A tryptophan in a loop marked one edge of the site on the target, a TIGR04076 family protein, beside a short strand and a proline-rich loop. A nanobody (VHH) was varied against this site, with each variant built from the running best and compared with it. All structures and binding outcomes here were predicted by computation, and none was measured.

Target sequence: MTETPDGDMDIYDLRVTVDRIEGRSVCGMAVGDHFELTDSAHLKLPDGQHFCVYALASVLPFLAAKQRDLAAGDWLAQDSHFACPDPEERLVMKVERTCRRRMNSADLT

Starting nanobody: QVQLQESGGGLVQPGGSLRLSCAASGTPFEFLLLGWYRQAPGKERELVASINFLGAAAYAESVEGRFTISRDNVKNTLYLQMNSLKPEDTAMYYCRDITYDSWGQGTQVTVSS

The two are predicted to dock like this:
Amino acid sequence: MTETPDGDMDIYDLRVTVDRIEGRSVCGMAVGDHFELTDSAHLKLPDGQHFCVYALASVLPFLAAKQRDLAAGDWLAQDSHFACPDPEERLVMKVERTCRRRMNSADLT
Amino acid sequence: QVQLQESGGGLVQPGGSLRLSCAASGTPFEFLLLGWYRQAPGKERELVASINFLGAAAYAESVEGRFTISRDNVKNTLYLQMNSLKPEDTAMYYCRDITYDSWGQGTQVTVSS
Repeated sequence: MTETPDGDMDIYDLRVTVDRIEGRSVCGMAVGDHFELTDSAHLKLPDGQHFCVYALASVLPFLAAKQRDLAAGDWLAQDSHFACPDPEERLVMKVERTCRRRMNSADLT
Repeated sequence: QVQLQESGGGLVQPGGSLRLSCAASGTPFEFLLLGWYRQAPGKERELVASINFLGAAAYAESVEGRFTISRDNVKNTLYLQMNSLKPEDTAMYYCRDITYDSWGQGTQVTVSS
């Protein structure tokens, strides 16, 4: 399902995008701000733009699982939304799979 | 999709207390940003309180010190303890999963002398 017997597997690149902000943003974030996770472990930001470390921290634990093939019933296999920890900000991010890449598990971090 | 069902509304006198409950089912409850909203007749729906997955809460100024939001991740239930109720608190109260933007059907709270 997620890995062949010789360690070859498909890994998705991800894009994390601020989908909604319903309160006051305290980290200078705006709807549409994003980062990408590429090549299994490379976090990429647009041209010198920032992404709030606390918003990042709220989504980070789920990214490795979301990069892999998942059973259809897994809640991470479907639309994935995550909220920033600040309850007043009500900042919600979505996580989308983008590119699918063939990689070997020996080369993954 | 999270499904939400509120209960615990009713008629109380000023200064009284009520506890609202919201039973949730569906997507893992423990990771959600949750909130209580209210809508009085002729007014827009407003945030009353929100609570994140770590239990940190925020409150509207009008209810701070009187209302307490809490969550039970074992029972998948969100609560709102409302103390020192005022006639201005009269409204339909809604449970919301802010993360996936799902709403309950609401429970009426009426505070009258």

Numbering runs sequentially along each chain and follows no antibody scheme. All swaps were in the nanobody.

The first variant combined P to L at position 28 with F to Q at position 31, both in CDR1. P28 had rested on the target's W75, and F31 on its F62 and W75. Computed binding was essentially unchanged, and the starting design stayed in place. L28 and Q31 kept the same partners, so this aromatic patch apparently did not require a ring opposite it.

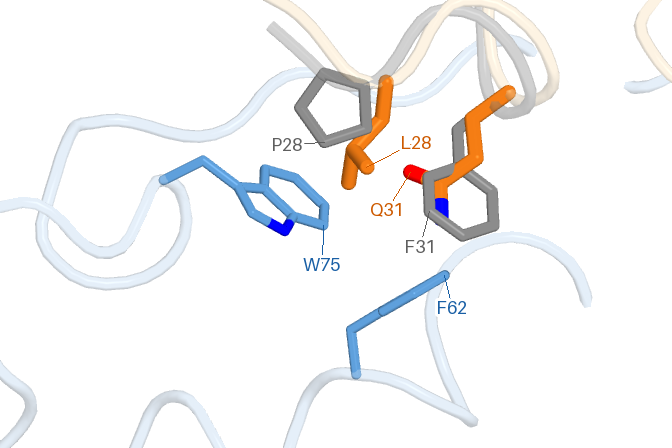
The swaps P to L at position 28 and F to Q at position 31 beside target F62 and W75, with old side chains gray, new ones orange and target residues blue. These views use one predicted model apiece and draw its polar contacts as dashes; only those that persist from model to model count as bonds in the text.

P to A at position 28 was then tested alone, again replacing the proline that lay against target W75. This left computed binding about level and was not adopted. Alanine still reached W75, suggesting that a small nonpolar contact sufficed.

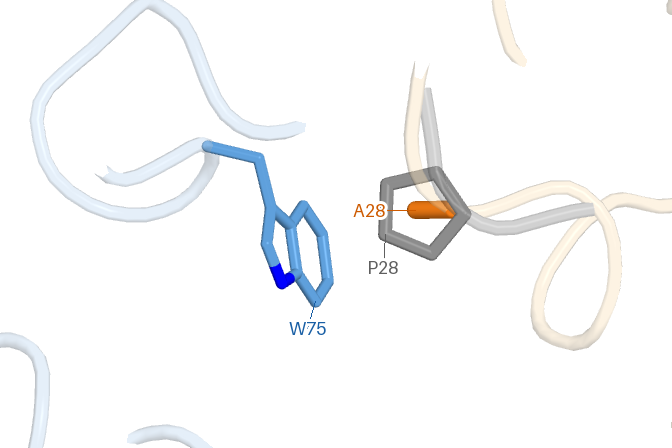
The swap P to A at position 28, with target W75.

Next came N to L at position 52 in CDR2 and R to H at position 96 in CDR3. N52 had packed against target P85 and hydrogen-bonded to its backbone, while R96 had formed a salt bridge with target E22, close to the like-charged R20. Computed binding fell sharply, and the pair was dropped. No reliable pose emerged. Leucine has no side-chain hydrogen-bonding group, and histidine is short and mostly neutral, so either could have been responsible.

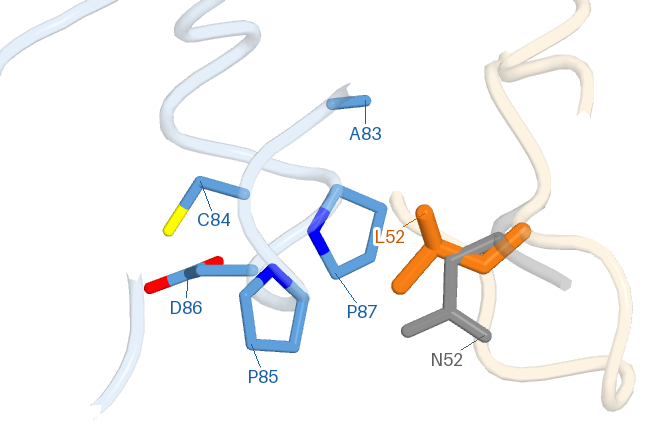
The swap N to L at position 52, with the target stretch from A83 to P87.

Y to N at position 100 replaced a CDR3 tyrosine that had hydrogen-bonded to the backbone of target D79 and H81 and leaned on S80 and H81. Computed binding went up, making this variant the running best. N100 only grazed target R20 and H81, so the contacts did not explain the gain. The bulky ring may have hindered the seating of the neighboring residues.

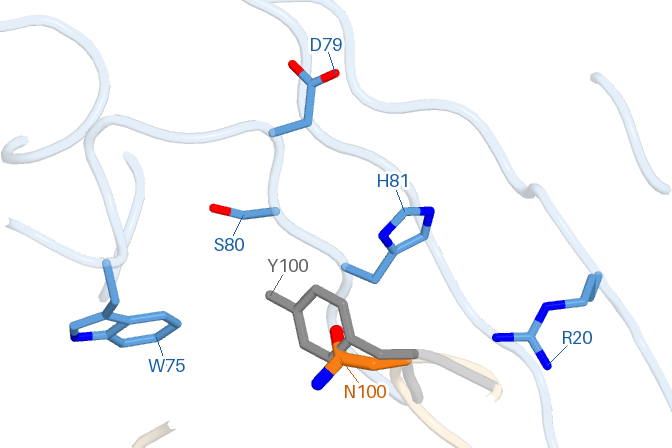
The swap Y to N at position 100, with target R20, W75, D79, S80 and H81.

F to N at position 31 removed the ring that lay on target F62 and W75. The result was a large drop in computed binding, and F31 was retained. The variant could not be placed on the target with confidence. Since glutamine had been tolerated, polarity alone was an unlikely cause; asparagine may have been both too short and too polar to cover the patch.

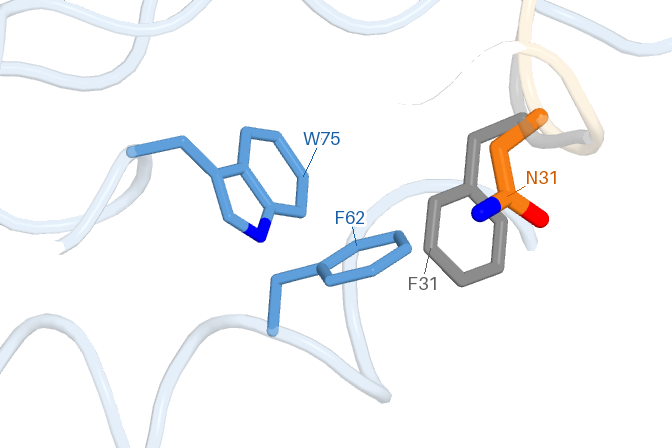
The swap F to N at position 31, overlaid on the earlier design's pose, with target F62 and W75.

Another variant paired T to V at position 99 with N to Y at position 100, both in CDR3. T99 had made a backbone hydrogen bond to target R20 and packed against H81 and F82, whereas N100 had hardly touched the target. Computed binding went down steeply, and neither swap was kept. V99 held the bond to R20 and the H81 contact but lost F82, and Y100 again packed and hydrogen-bonded at H81. Restoring tyrosine probably cost the earlier gain, and losing the threonine hydroxyl may have added to the decline.

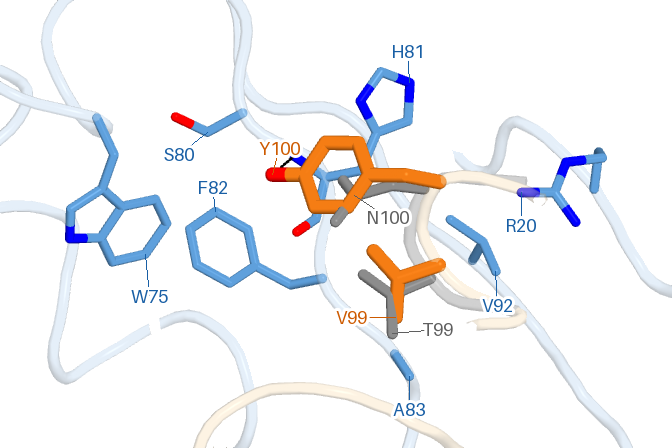
The swaps T to V at position 99 and N to Y at position 100, with target R20, H81, F82 and nearby residues.

F to M at position 53 replaced a CDR2 ring that sat against target P85. Computed binding held steady, so the running best stood. Methionine lay against the same proline and seemed an equivalent nonpolar partner.

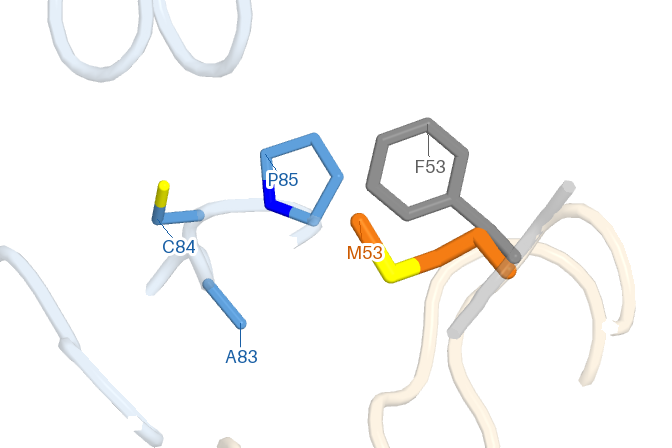
The swap F to M at position 53, with target A83, C84 and P85.

S to D at position 50 and F to P at position 53 were made together in CDR2. S50 had hydrogen-bonded to the backbone of target P87, and F53 had covered P85. With both swaps, computed binding rose, and the pair was carried forward. D50 packed against target P87 and R90 and formed a salt bridge with R90. P53 made no stable contact, and the nanobody's N52 stopped packing against P85. The new charge pair was a plausible source of the gain, although neither swap was tested alone.

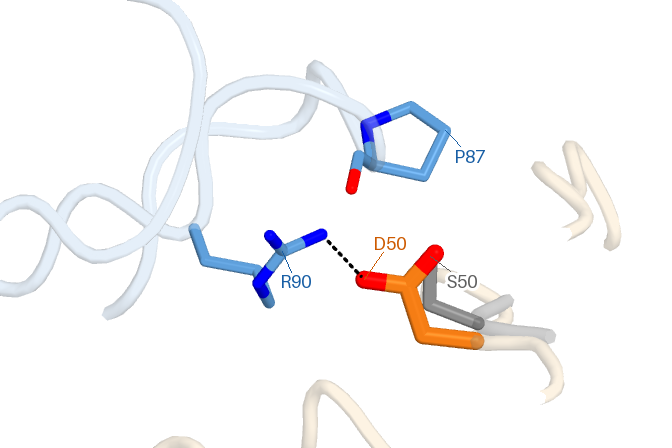
The swap S to D at position 50, with target P87 and R90.

A to L at position 56 enlarged a CDR2 residue that had only brushed target P87. There was no appreciable change in computed binding, and alanine stayed. Leucine did pack against P87, but extra contact at this apparently peripheral spot seemed to count for little.

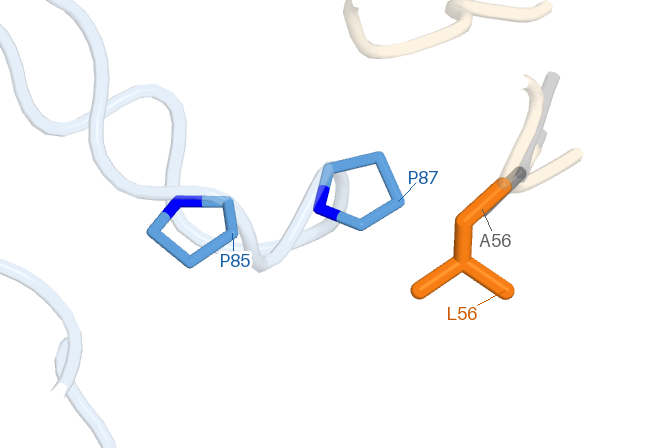
The swap A to L at position 56, with target P85 and P87.

F to I at position 31 again altered the residue facing target F62 and W75. Computed binding remained about the same, and the swap was set aside. Isoleucine touched both rings, consistent with a need for enough hydrocarbon surface, whether aromatic or not.

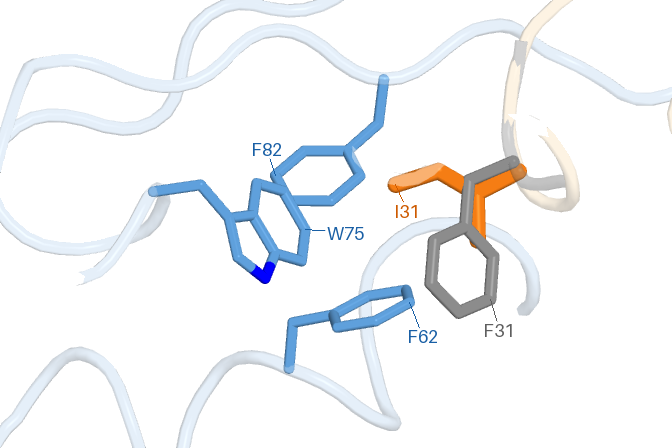
The swap F to I at position 31, with target F62, W75 and F82.

N to S at position 52 was combined with P to H at position 53. N52 had still been hydrogen-bonded to the backbone of target P85, while P53 had lacked a consistent partner. Computed binding went up, and this variant became the running best. S52 preserved the hydrogen bond, and S52, H53 and the neighboring L54 all packed against P85, although the nanobody's L33 lost touch with P87. A smaller donor and a ring in place of proline may together have let CDR2 fit more closely around P85.

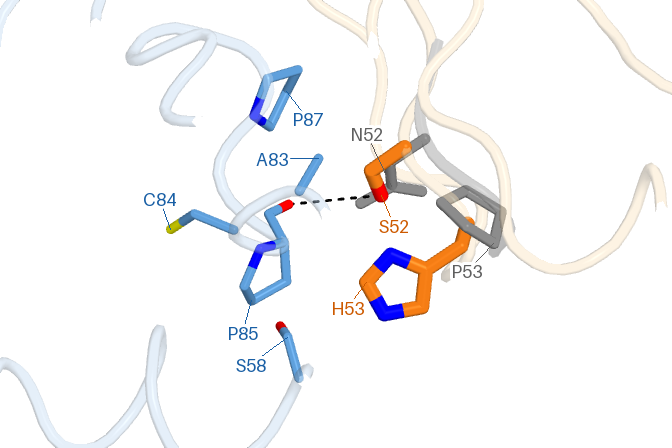
The swaps N to S at position 52 and P to H at position 53, with target P85, P87 and nearby residues.

A to V at position 56 changed an alanine that by now rested on target P87. Computed binding barely moved, leaving the running best as it was. Valine kept that contact and the nanobody's L33 regained its own with P87, but as with leucine, added bulk brought no evident benefit.

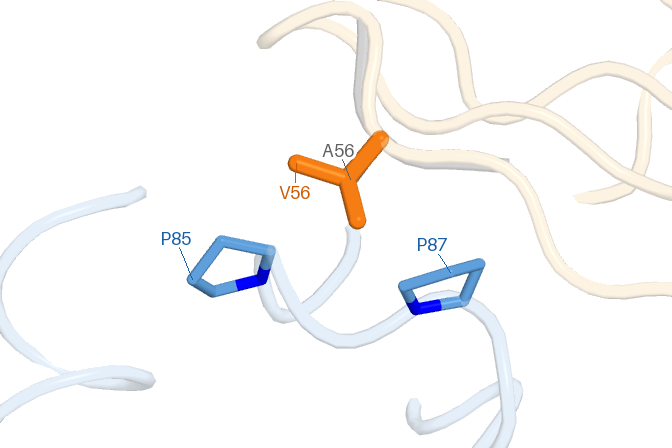
The swap A to V at position 56, with target P85 and P87.

T to L at position 99 replaced the threonine that packed against target H81 and F82 and bonded through its backbone to R20. A large fall in computed binding followed, and threonine was kept. Leucine retained those contacts and also reached target A83 and V92, so lost contacts could not account for the result. Like valine, it lacked the hydroxyl, and its greater size may also have strained the fit against the strand.

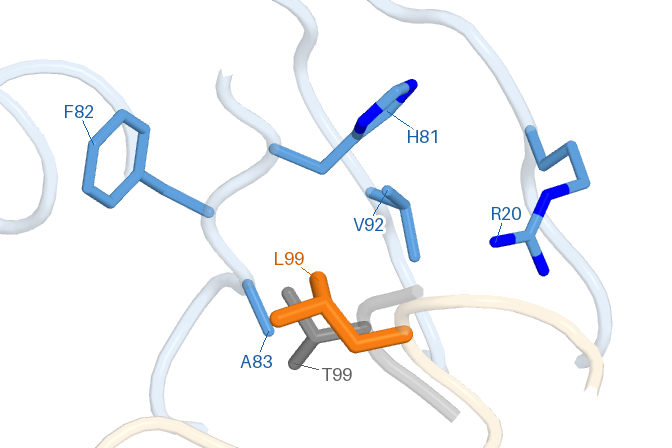
The swap T to L at position 99, with target R20, H81, F82, A83 and V92.

L to H at position 33 in CDR1 accompanied R to K at position 96. L33 had lain against target A83 and R90, and R96 had paired with E22. Computed binding dropped far below that of the running best, which was retained. The prediction gave no dependable pose. Histidine may have suited the nonpolar contact poorly, or lysine, though still positive, may have lacked arginine's reach and hydrogen-bonding geometry.

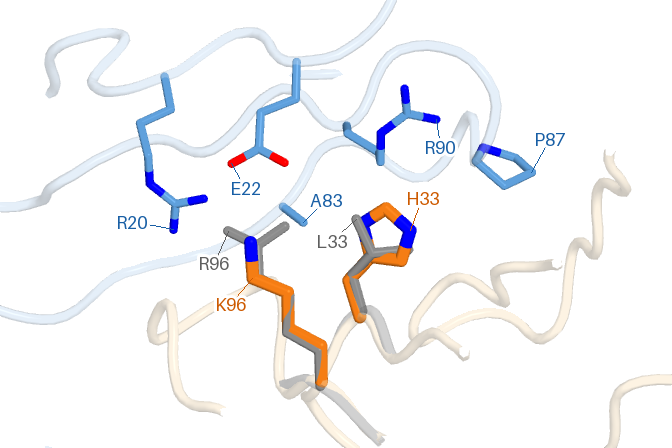
The swaps L to H at position 33 and R to K at position 96, overlaid on the earlier design's pose, with target R20, E22, A83, P87 and R90.

The next variant carried L to P at position 54 in CDR2 and I to R at position 98 in CDR3. L54 had touched target P85, and I98 had packed against R90 while its backbone hydrogen-bonded to R20. Computed binding went down heavily, and both swaps were discarded. The complex had no convincing pose. An arginine near target R20 and R90 would be expected to meet repulsion, though proline might also have distorted CDR2.

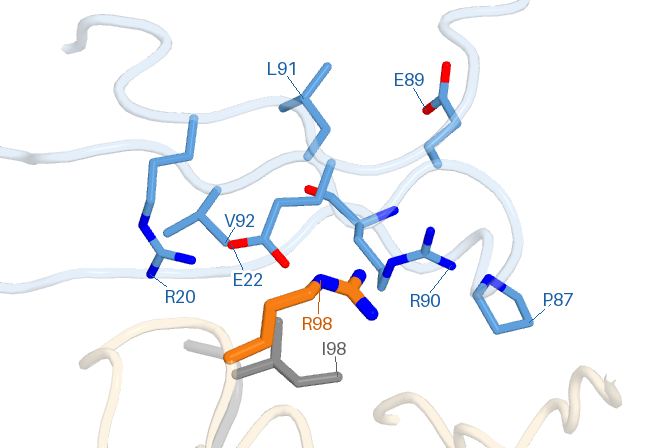
The swap I to R at position 98, overlaid on the earlier design's pose, with target R20, E22, R90 and nearby residues.

L to Y at position 33 was then paired with R to K at position 96, again replacing the leucine on target A83 and R90 and the arginine that bridged to E22. The loss in computed binding was large, and the running best was unchanged. Once more the pose was uncertain. Tyrosine may have been too bulky, but the lysine shared with the earlier variant could have explained both results.

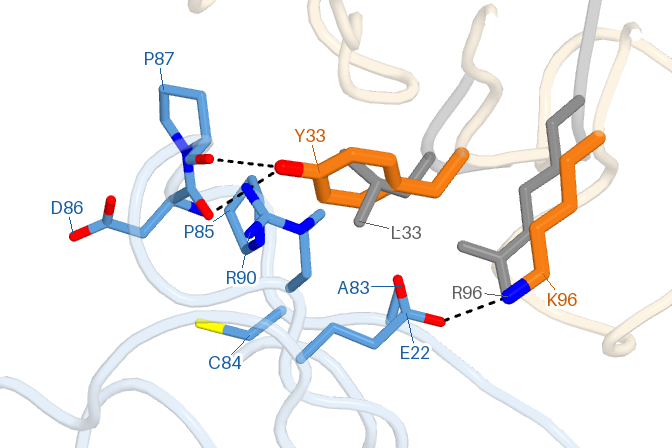
The swaps L to Y at position 33 and R to K at position 96, with target E22, A83, P87, R90 and nearby residues.

L to E at position 33 came with A to V at position 56; the old residues had contacted target A83 and R90, and target P87, respectively. Computed binding declined sharply, and the variant was not taken further. No trustworthy pose was found. Because the valine had been neutral alone, the glutamate was the likely cause. Despite the nearby R90, burying a charge against A83 was probably costly.

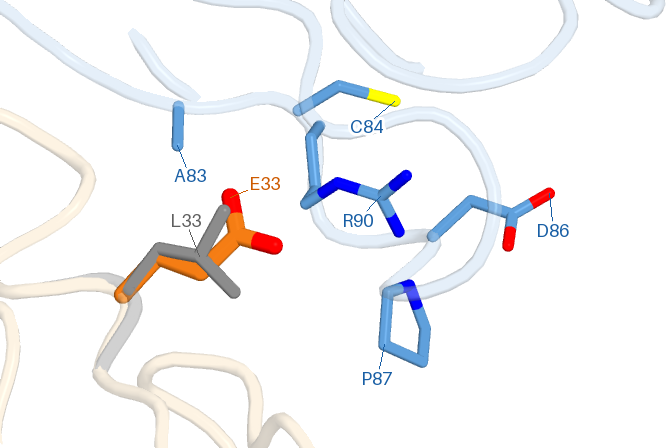
The swap L to E at position 33, overlaid on the earlier design's pose, with target A83, P87, R90 and nearby residues.

L to V at position 54 and T to Q at position 99 replaced residues that had packed against target P85 and against target H81 and F82, respectively. Computed binding went down, plainly but not drastically, and the pair was not kept. V54 still met P85. Q99 hydrogen-bonded to the backbone of H81 and A83 and packed against F82, A83 and V92, but lost the backbone bond to R20. The nanobody's T27 also gained a hydrogen bond to target D79. The longer glutamine may have shifted CDR3, though a cost from valine could not be excluded.

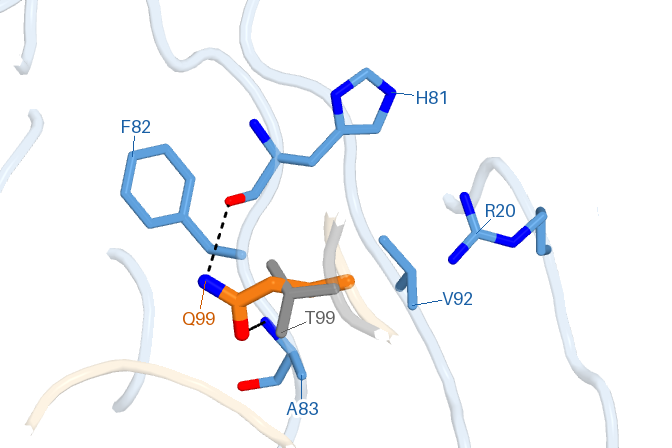
The swap T to Q at position 99, with target R20, H81, F82, A83 and V92.

The best design overall carried S to D at position 50, N to S at position 52, F to H at position 53 (by way of proline) and Y to N at position 100. Its computed binding was far above that of the start, and its interface was predicted with confidence. In this model D50 packed against target P87, but its earlier salt bridge with R90 was not evident.

Final nanobody: QVQLQESGGGLVQPGGSLRLSCAASGTPFEFLLLGWYRQAPGKERELVADISHLGAAAYAESVEGRFTISRDNVKNTLYLQMNSLKPEDTAMYYCRDITNDSWGQGTQVTVSS

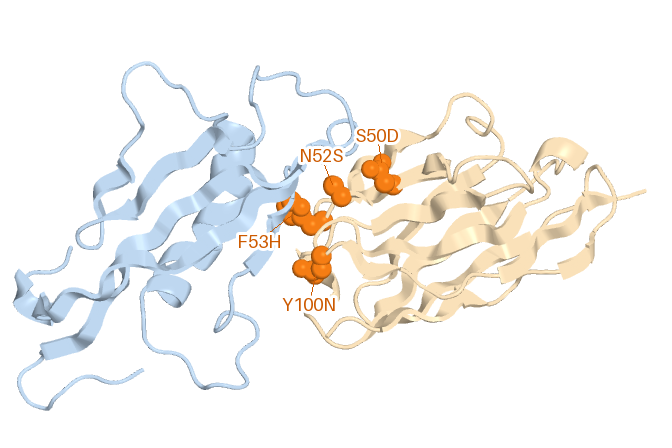
The whole final complex, with the target pale blue, the nanobody pale orange and the side chains that differ from the start as orange spheres.

The predictions favored a binder that anchored CDR3 against target R20, H81 and F82, with backbone hydrogen bonds from I98 and T99 to R20 and a salt bridge from R96 to target E22. Small, polar threonine was preferred at position 99, and asparagine over tyrosine at 100. Around target P85 and P87, they favored D50, a small hydrogen-bond donor at 52, and H53 and L54 as packing partners, though the gains there came from paired swaps. Nonpolar L33, framework L47 and I98 lay against target R90, with L33 also covering A83. The F62 and W75 patch accepted F, I or Q at position 31, while positions 28 and 56 tolerated several nonpolar side chains.

The predictions argued most directly against asparagine at 31, leucine at 99 and glutamate at 33. On the weaker evidence of paired swaps, they also disfavored rings at 33, leucine at 52, proline at 54, replacing R96, a positive charge at 98, and valine or glutamine at 99. Added contact alone did not reliably raise computed binding.